# A nanobody against a bacterial plasmid stabilization protein

A phenylalanine on a strand was the lone aromatic residue of the binding site on this target, a bacterial plasmid stabilization protein. Beside it lay a helical surface of aliphatic side chains interspersed with acidic ones.

Target sequence: MKKATFHEDAEAEMIEAAQFYEERSSGLGLSFLDAVEEAVNVICENPKAYPLLSDAIRRKIVKRFPYGVIFAVEHDRIRVVAIAHLKRRPEYWRYRLSTER

Starting nanobody: EVQLVESGGGVVQPGGSLRLSCAASGFLLIFGATAWYRQAAGIERELIASISLFGKTDYVDSVKGRFTISRDNSENTMYLQMNSLRAEDTGLYYCARTHSGNPDPLYWGQGTLVTVSS

A model of the two together, with the target as the first chain:
Amino acid sequence: MKKATFHEDAEAEMIEAAQFYEERSSGLGLSFLDAVEEAVNVICENPKAYPLLSDAIRRKIVKRFPYGVIFAVEHDRIRVVAIAHLKRRPEYWRYRLSTER
Amino acid sequence: EVQLVESGGGVVQPGGSLRLSCAASGFLLIFGATAWYRQAAGIERELIASISLFGKTDYVDSVKGRFTISRDNSENTMYLQMNSLRAEDTGLYYCARTHSGNPDPLYWGQGTLVTVSS
């Protein structure tokens, strides 16, 4: 099973989303992070089960939240490029593909 | 399978420094609250430093300003930098994965011994 790594901006936007939910309702930020963790775990188990958005970039929808995990399958890891709100402009994360952080 | 492995303990003189490491496997540190605990002989484990689910650090008063908790998400490793060590800092140091609102950690490491003596 490949291990997952996060682009620094994907990590930042995940934490911002969790904080947003927690401010709305106590415990909701935890629920969001749990749902993202579940999504990343199943991605790592079978990464090619999820649809391609573009060249080598795939998405898994996060349960119960309007977010998707945007990721690339690499030979030694799963690279999480974004934790993207589904209403964000498509491919706003594309600049992250050229930096290997 | 979830594992937490502490390292970096040892014997140090008062006023000295140590850096503890905690390598996590089976989960990513960015998805959970994590913490360092310590246990002196004959005393219950006590929380000394934590990183919340949202990345906020917190410390008990007895270590504030001397200890720094940090994590490296790319290496999935948490650290405890301990400076200005005192004899009362002697004990077993554990890293733990915790979750908000629950007093008991989900997972413990095996501990690393820190002895502060002349």

All structures and outcomes here were computed by predicting each complex and scoring its interface; none was measured. Residues are numbered sequentially along each chain, not by an antibody scheme.

In the starting model, that phenylalanine, target F6, met L28 and F31 from the nanobody's first binding loop, CDR1. F31 also lay against target M14, V36, E37 and V40, while its neighbour I30 rested on target E11 and M14. In CDR2, L53 covered target L30 and L33, and F54 covered target A18, Q19 and E22. Framework residue N73 hydrogen-bonded to target E11, and R97 in CDR3 formed a salt bridge with target E37.

Each variant carried one new nanobody mutation and was compared with the incumbent, the best design up to that point.

## F54S

Serine at CDR2 position 54 gave a poorer predicted binder, and the starting design remained the incumbent. The phenylalanine had lain along a helix, over target A18, Q19 and E22. The variant could not be placed reliably, but a small polar side chain would presumably leave that surface uncovered.

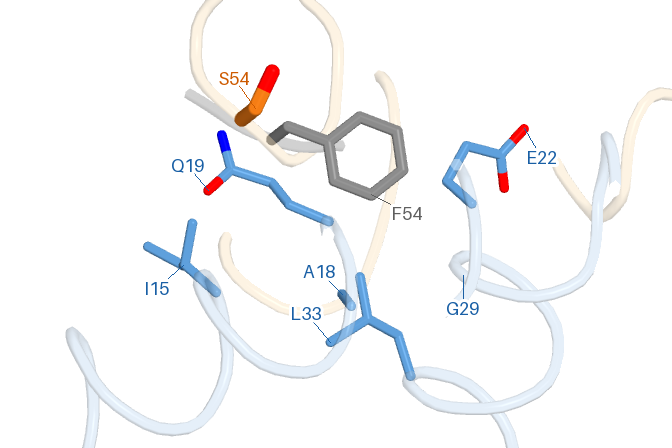
F54S near target I15, A18, Q19, E22 and L33, with the old side chain gray, the new one orange and target residues blue. Only one of the repeated predictions is pictured each time, with dashes for its possible hydrogen bonds; some don't hold up in repeat predictions, and the text doesn't count them.

## I30A

The CDR1 mutation I30A was about level by the score and was not kept. Isoleucine had rested on target E11 and M14, whereas alanine only grazed target L30 and L33 in a different pose. A tie reached through another arrangement did not show that the isoleucine was dispensable in the original one.

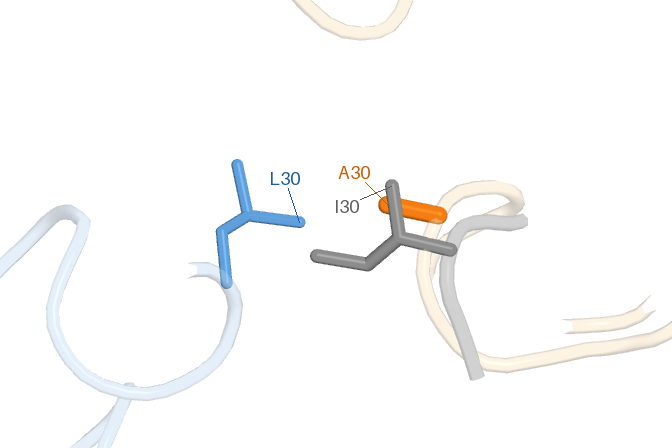
I30A near target L30, with the old binder laid onto the new pose.

## F31S

F31S, in CDR1, was far inferior by the score and was discarded. The ring had sat among target F6, M14, V36, E37 and V40, and with serine no dependable pose emerged. Losing a large nonpolar group from this mostly hydrophobic patch was the likely cause.

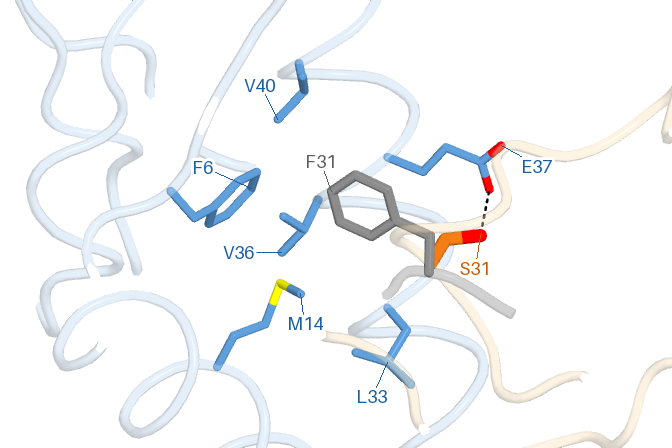
F31S among target F6, M14, L33, V36, E37 and V40.

## F31L

Leucine at position 31 made a far poorer predicted binder, so phenylalanine stayed. The ring's contacts around target F6, M14 and V36 gave way to an uncertain placement. Leucine is hydrophobic but smaller and branched, which suggested that nonpolar character alone was insufficient here.

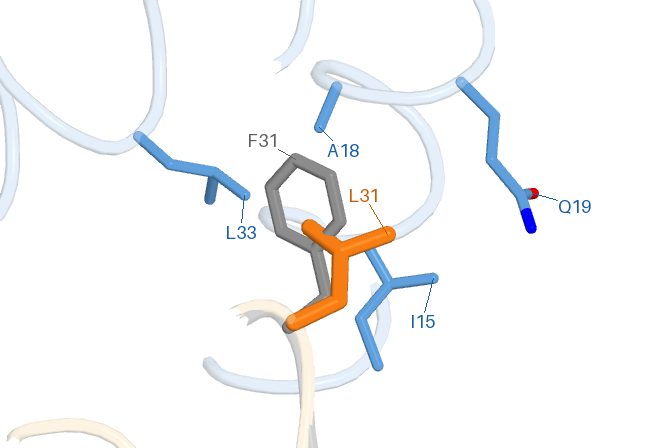
F31L near target I15, A18, Q19 and L33, with the old binder overlaid on the new pose.

## H99K

H99K, in CDR3, was superior by the score and became the incumbent. Neither histidine nor lysine touched the target consistently, so direct contacts did not explain the gain. Lysine is positively charged at neutral pH, where histidine is mostly uncharged, and longer-range attraction to the acidic site was one possibility.

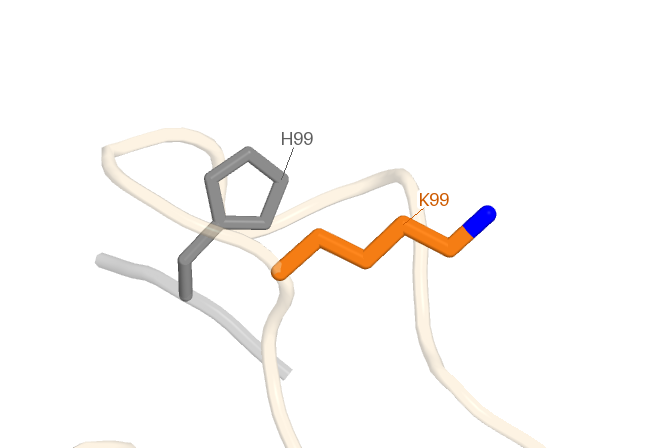
H99K with the old binder laid onto the new pose and no target residue close enough to draw.

## F31L again

Repeated on the design carrying K99, F31L was far inferior by the score and was dropped. Once more, exchanging the ring that spanned target F6, M14 and their neighbours left no trustworthy pose. Whatever the lysine contributed, it did not compensate for this change in CDR1.

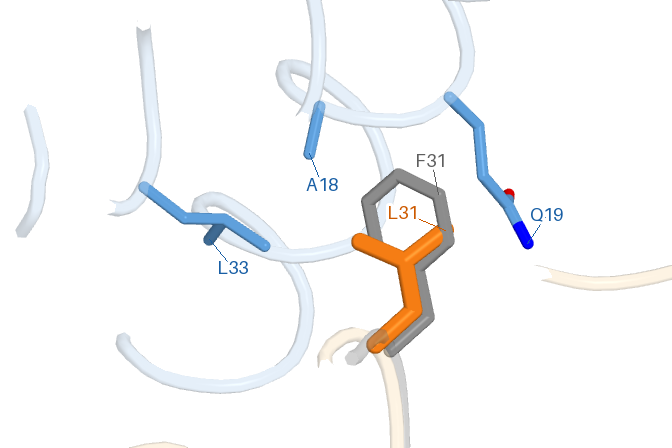
F31L near target A18, Q19 and L33, with the old binder superimposed on the new pose.

## R97K

The CDR3 mutation R97K produced a poorer predicted binder and was not carried forward. Arginine's salt bridge with target E37 dwindled to a glancing contact, although nanobody S100 gained a contact with target L30. Both side chains are positive, so the difference probably lay in arginine's longer reach and its flat guanidinium group, which pairs well with a carboxylate.

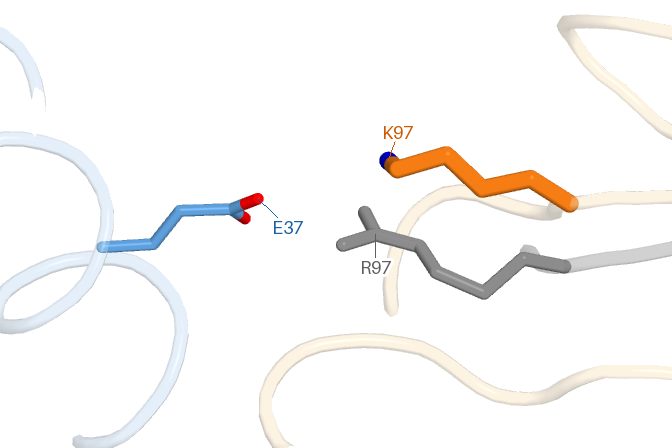
R97K beside target E37.

## F31K

With lysine at position 31, the variant was a far poorer predicted binder, and the incumbent stood. No reliable arrangement replaced the ring's contacts. Although target E37 offered an opposite charge, target F6, M14, V36 and V40 were nonpolar, and burying a charged amine among them would be expected to cost heavily.

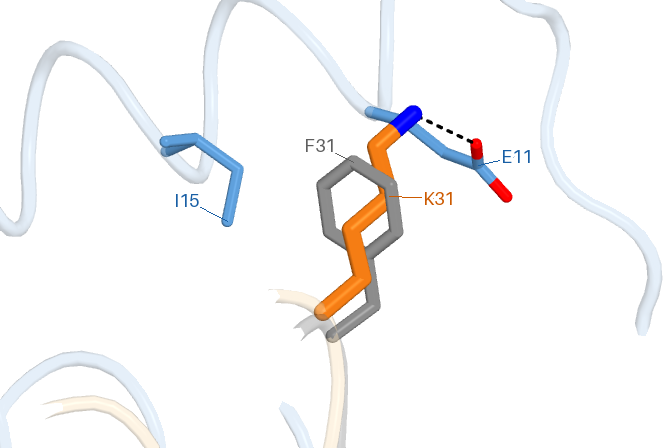
F31K near target E11 and I15, with the old binder laid onto the new pose.

## L28I

L28I, in CDR1, proved far inferior by the score and was set aside. Leucine had touched target F6, but isoleucine met target A4 instead, and the pose shifted. In CDR2, L53 lost target L33 while F54 picked up target L30. Isoleucine branches closer to the backbone than leucine, and that small difference in shape may have displaced the whole binding face.

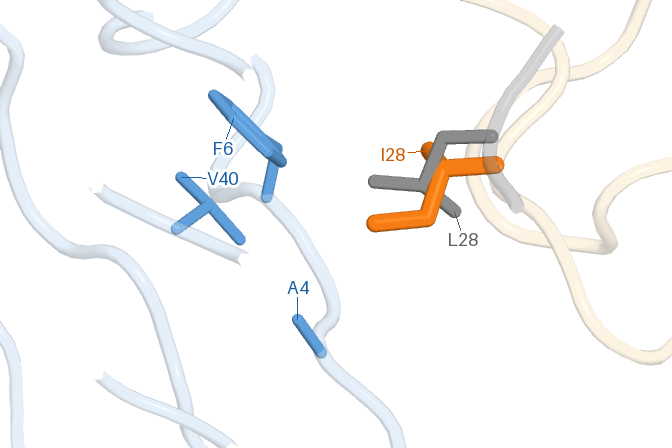
L28I beside target A4, F6 and V40.

## F31V

Valine at position 31 yielded a far poorer predicted binder and was rejected. Phenylalanine had stretched from target F6 on the strand to the helical M14, V36 and V40, whereas this variant had no well-defined placement. Valine was probably too short to span that space.

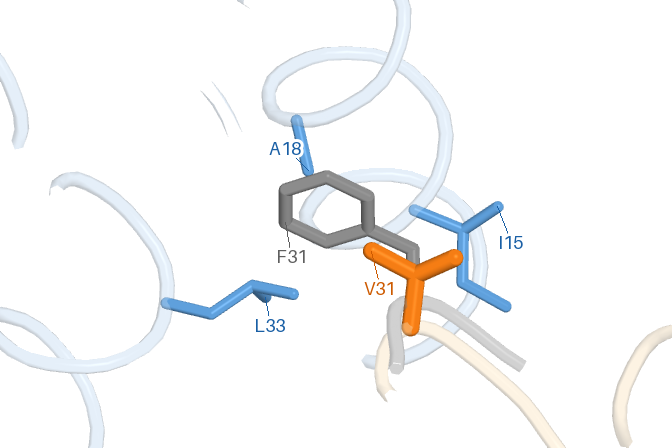
F31V near target I15, A18 and L33, with the old binder overlaid on the new pose.

## F31Y

By the score, F31Y was far inferior, leaving the incumbent unchanged. Tyrosine kept the ring and added only a hydroxyl, yet the complex could no longer be modelled with confidence. The space among target F6, M14, V36 and V40 may have offered that hydroxyl neither room nor a hydrogen-bond partner.

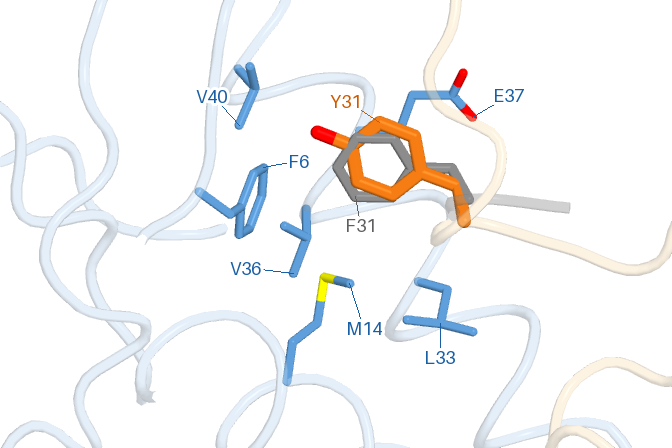
F31Y among target F6, M14, L33, V36, E37 and V40.

## L28Q

Glutamine at CDR1 position 28 made a poorer predicted binder, and leucine was retained. The nonpolar contact with target F6 was exchanged for a hydrogen bond to the backbone of target A4. Such bonds often gain little, because both partners must give up bonds to water. Like L28I, this variant lost touch with target F6, which suggested that the contact mattered.

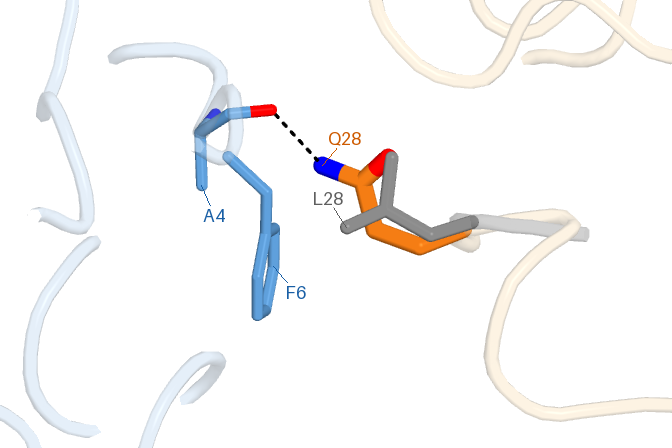
L28Q beside target A4 and F6.

## F27N

F27N, in CDR1, was far inferior by the score and was not adopted. The phenylalanine had only brushed target E37, yet with asparagine there was no dependable pose. So slight a contact did not explain the loss. The ring may instead have supported the loop from within, positioning nanobody L28, I30 and F31.

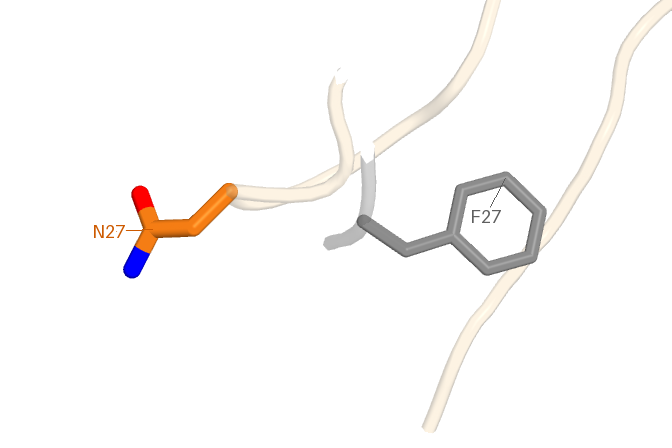
F27N with the old binder superimposed on the new pose and no target residue near enough to draw.

## L53V

The CDR2 mutation L53V gave a better predicted binder and joined H99K in the incumbent. Leucine had covered target L30 and L33, and the shorter valine kept only L33. Elsewhere, nanobody K99 gained a salt bridge with target E37, while nanobody F31 lost contact with target V40. The smaller side chain may have let the nanobody settle more favorably, though the effects of these linked changes could not be separated.

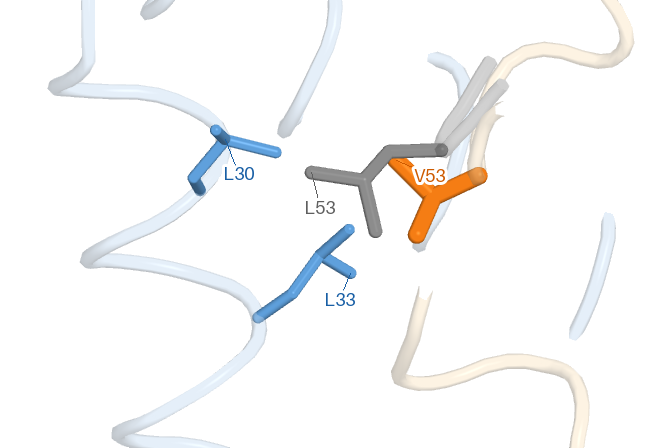
L53V beside target L30 and L33.

## L106K

L106K, in CDR3, was superior by the score and was carried forward with H99K and L53V. Neither side chain at position 106 made a persistent target contact, and the bridge from nanobody K99 to target E37 disappeared. The contacts therefore did not account for the improvement. As with H99K, added positive charge may have complemented the acidic site from a distance.

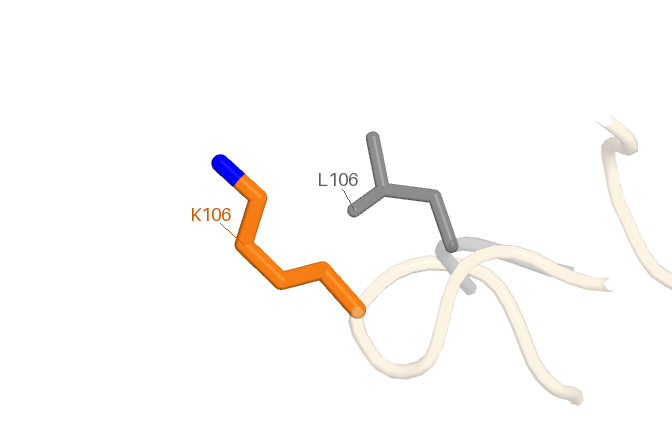
L106K with the old binder laid onto the new pose and no target residue close enough to draw.

## R97Q

Glutamine at CDR3 position 97 was inferior by the score, so arginine stayed. The neutral side chain lost the salt bridge with target E37 and found no lasting contact of its own. Nanobody K99 bridged to E37 instead, while nanobody I30 lost a contact it had by then acquired with target F6. Together with R97K, this suggested that lysine, from either position, was an incomplete substitute for the arginine.

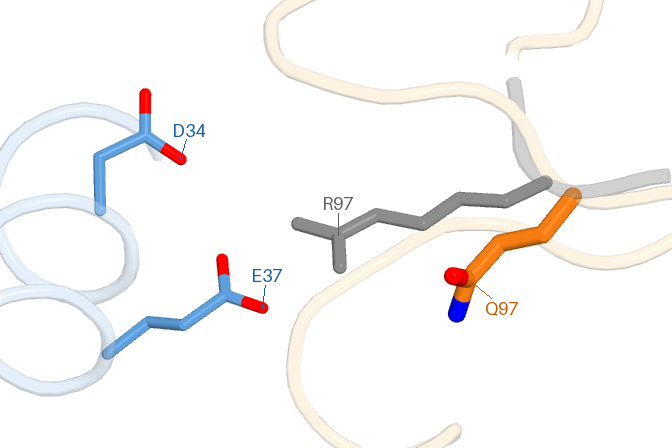
R97Q beside target D34 and E37.

## F31A

Alanine at position 31 made a far poorer predicted binder and was discarded. In the incumbent, the ring had nestled against target F6, M14, V36 and E37. With only a methyl group left, the placement became unreliable, presumably because the hydrophobic patch went unfilled.

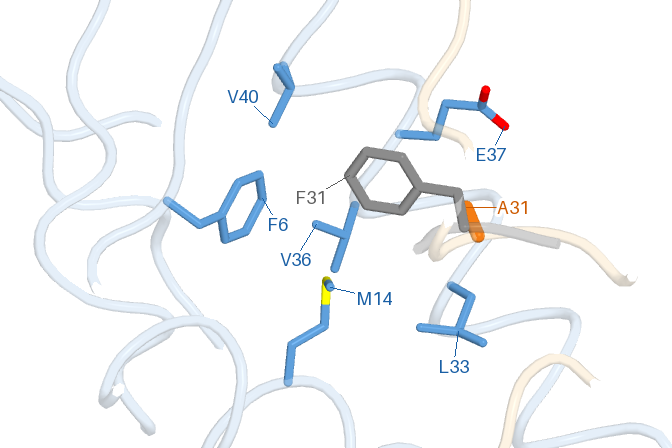
F31A among target F6, M14, L33, V36, E37 and V40.

## I30P

The CDR1 mutation I30P was far inferior by the score and was not kept. Isoleucine had lain against target F6, E11 and M14, whereas proline met target L30 in a different pose. Alanine had also changed the pose, on an earlier incumbent, without this penalty. Proline's restricted backbone and missing amide hydrogen may therefore have done further harm by distorting the loop.

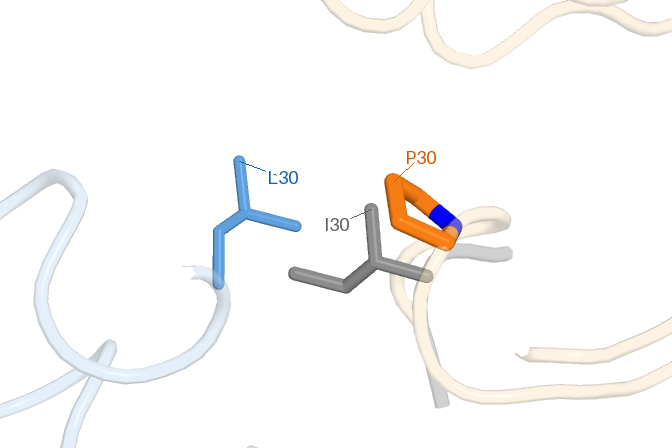
I30P near target L30, with the old binder overlaid on the new pose.

## The resulting design

The best design combined L53V, H99K and L106K, and it was a far better predicted binder than the starting nanobody.

Final sequence: EVQLVESGGGVVQPGGSLRLSCAASGFLLIFGATAWYRQAAGIERELIASISVFGKTDYVDSVKGRFTISRDNSENTMYLQMNSLRAEDTGLYYCARTKSGNPDPKYWGQGTLVTVSS

Its interface was modelled with confidence. In CDR1, L28, I30 and F31 converged on target F6, with I30 extending to target E11 and M14, and F31 to target M14, V36 and E37. In CDR2, V53 met target L33 and F54 lay over target A18, Q19 and E22. Nanobody N73 kept its hydrogen bond to target E11, and nanobody R97 its salt bridge with target E37.

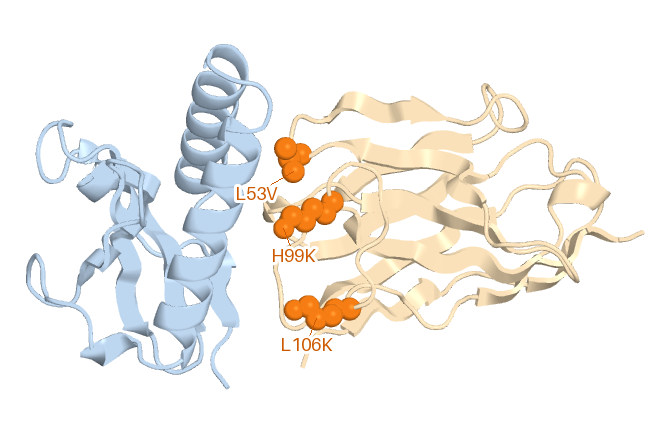
The whole final complex, with the target pale blue, the binder pale orange and the side chains of L53V, H99K and L106K as orange spheres.

## What this target wants from a binder

Above all, the predictions favored phenylalanine at nanobody position 31, set against target F6, M14 and V36. Small, aliphatic and charged replacements, and even tyrosine, all fared far worse. Around it, they favored leucine at 28 to reach target F6, and phenylalanine at 27, possibly as support for the loop. Isoleucine at 30 suited this pose, although alanine tied in another.

In CDR2, the predictions preferred a ring over serine at 54 and valine over leucine at 53. In CDR3, they favored arginine at 97 to pair with target E37, and lysines at 99 and 106, neither of which held a steady contact in the final model. Nanobody N73 was never varied, so its contribution remained untested.

The changes to avoid, by these predictions, were polar replacements for the hydrophobic residues at 27, 28, 31 and 54, proline at 30, and loss of the arginine at 97. Chemical similarity was no safeguard, since F31Y, L28I and R97K each gave a poorer predicted binder.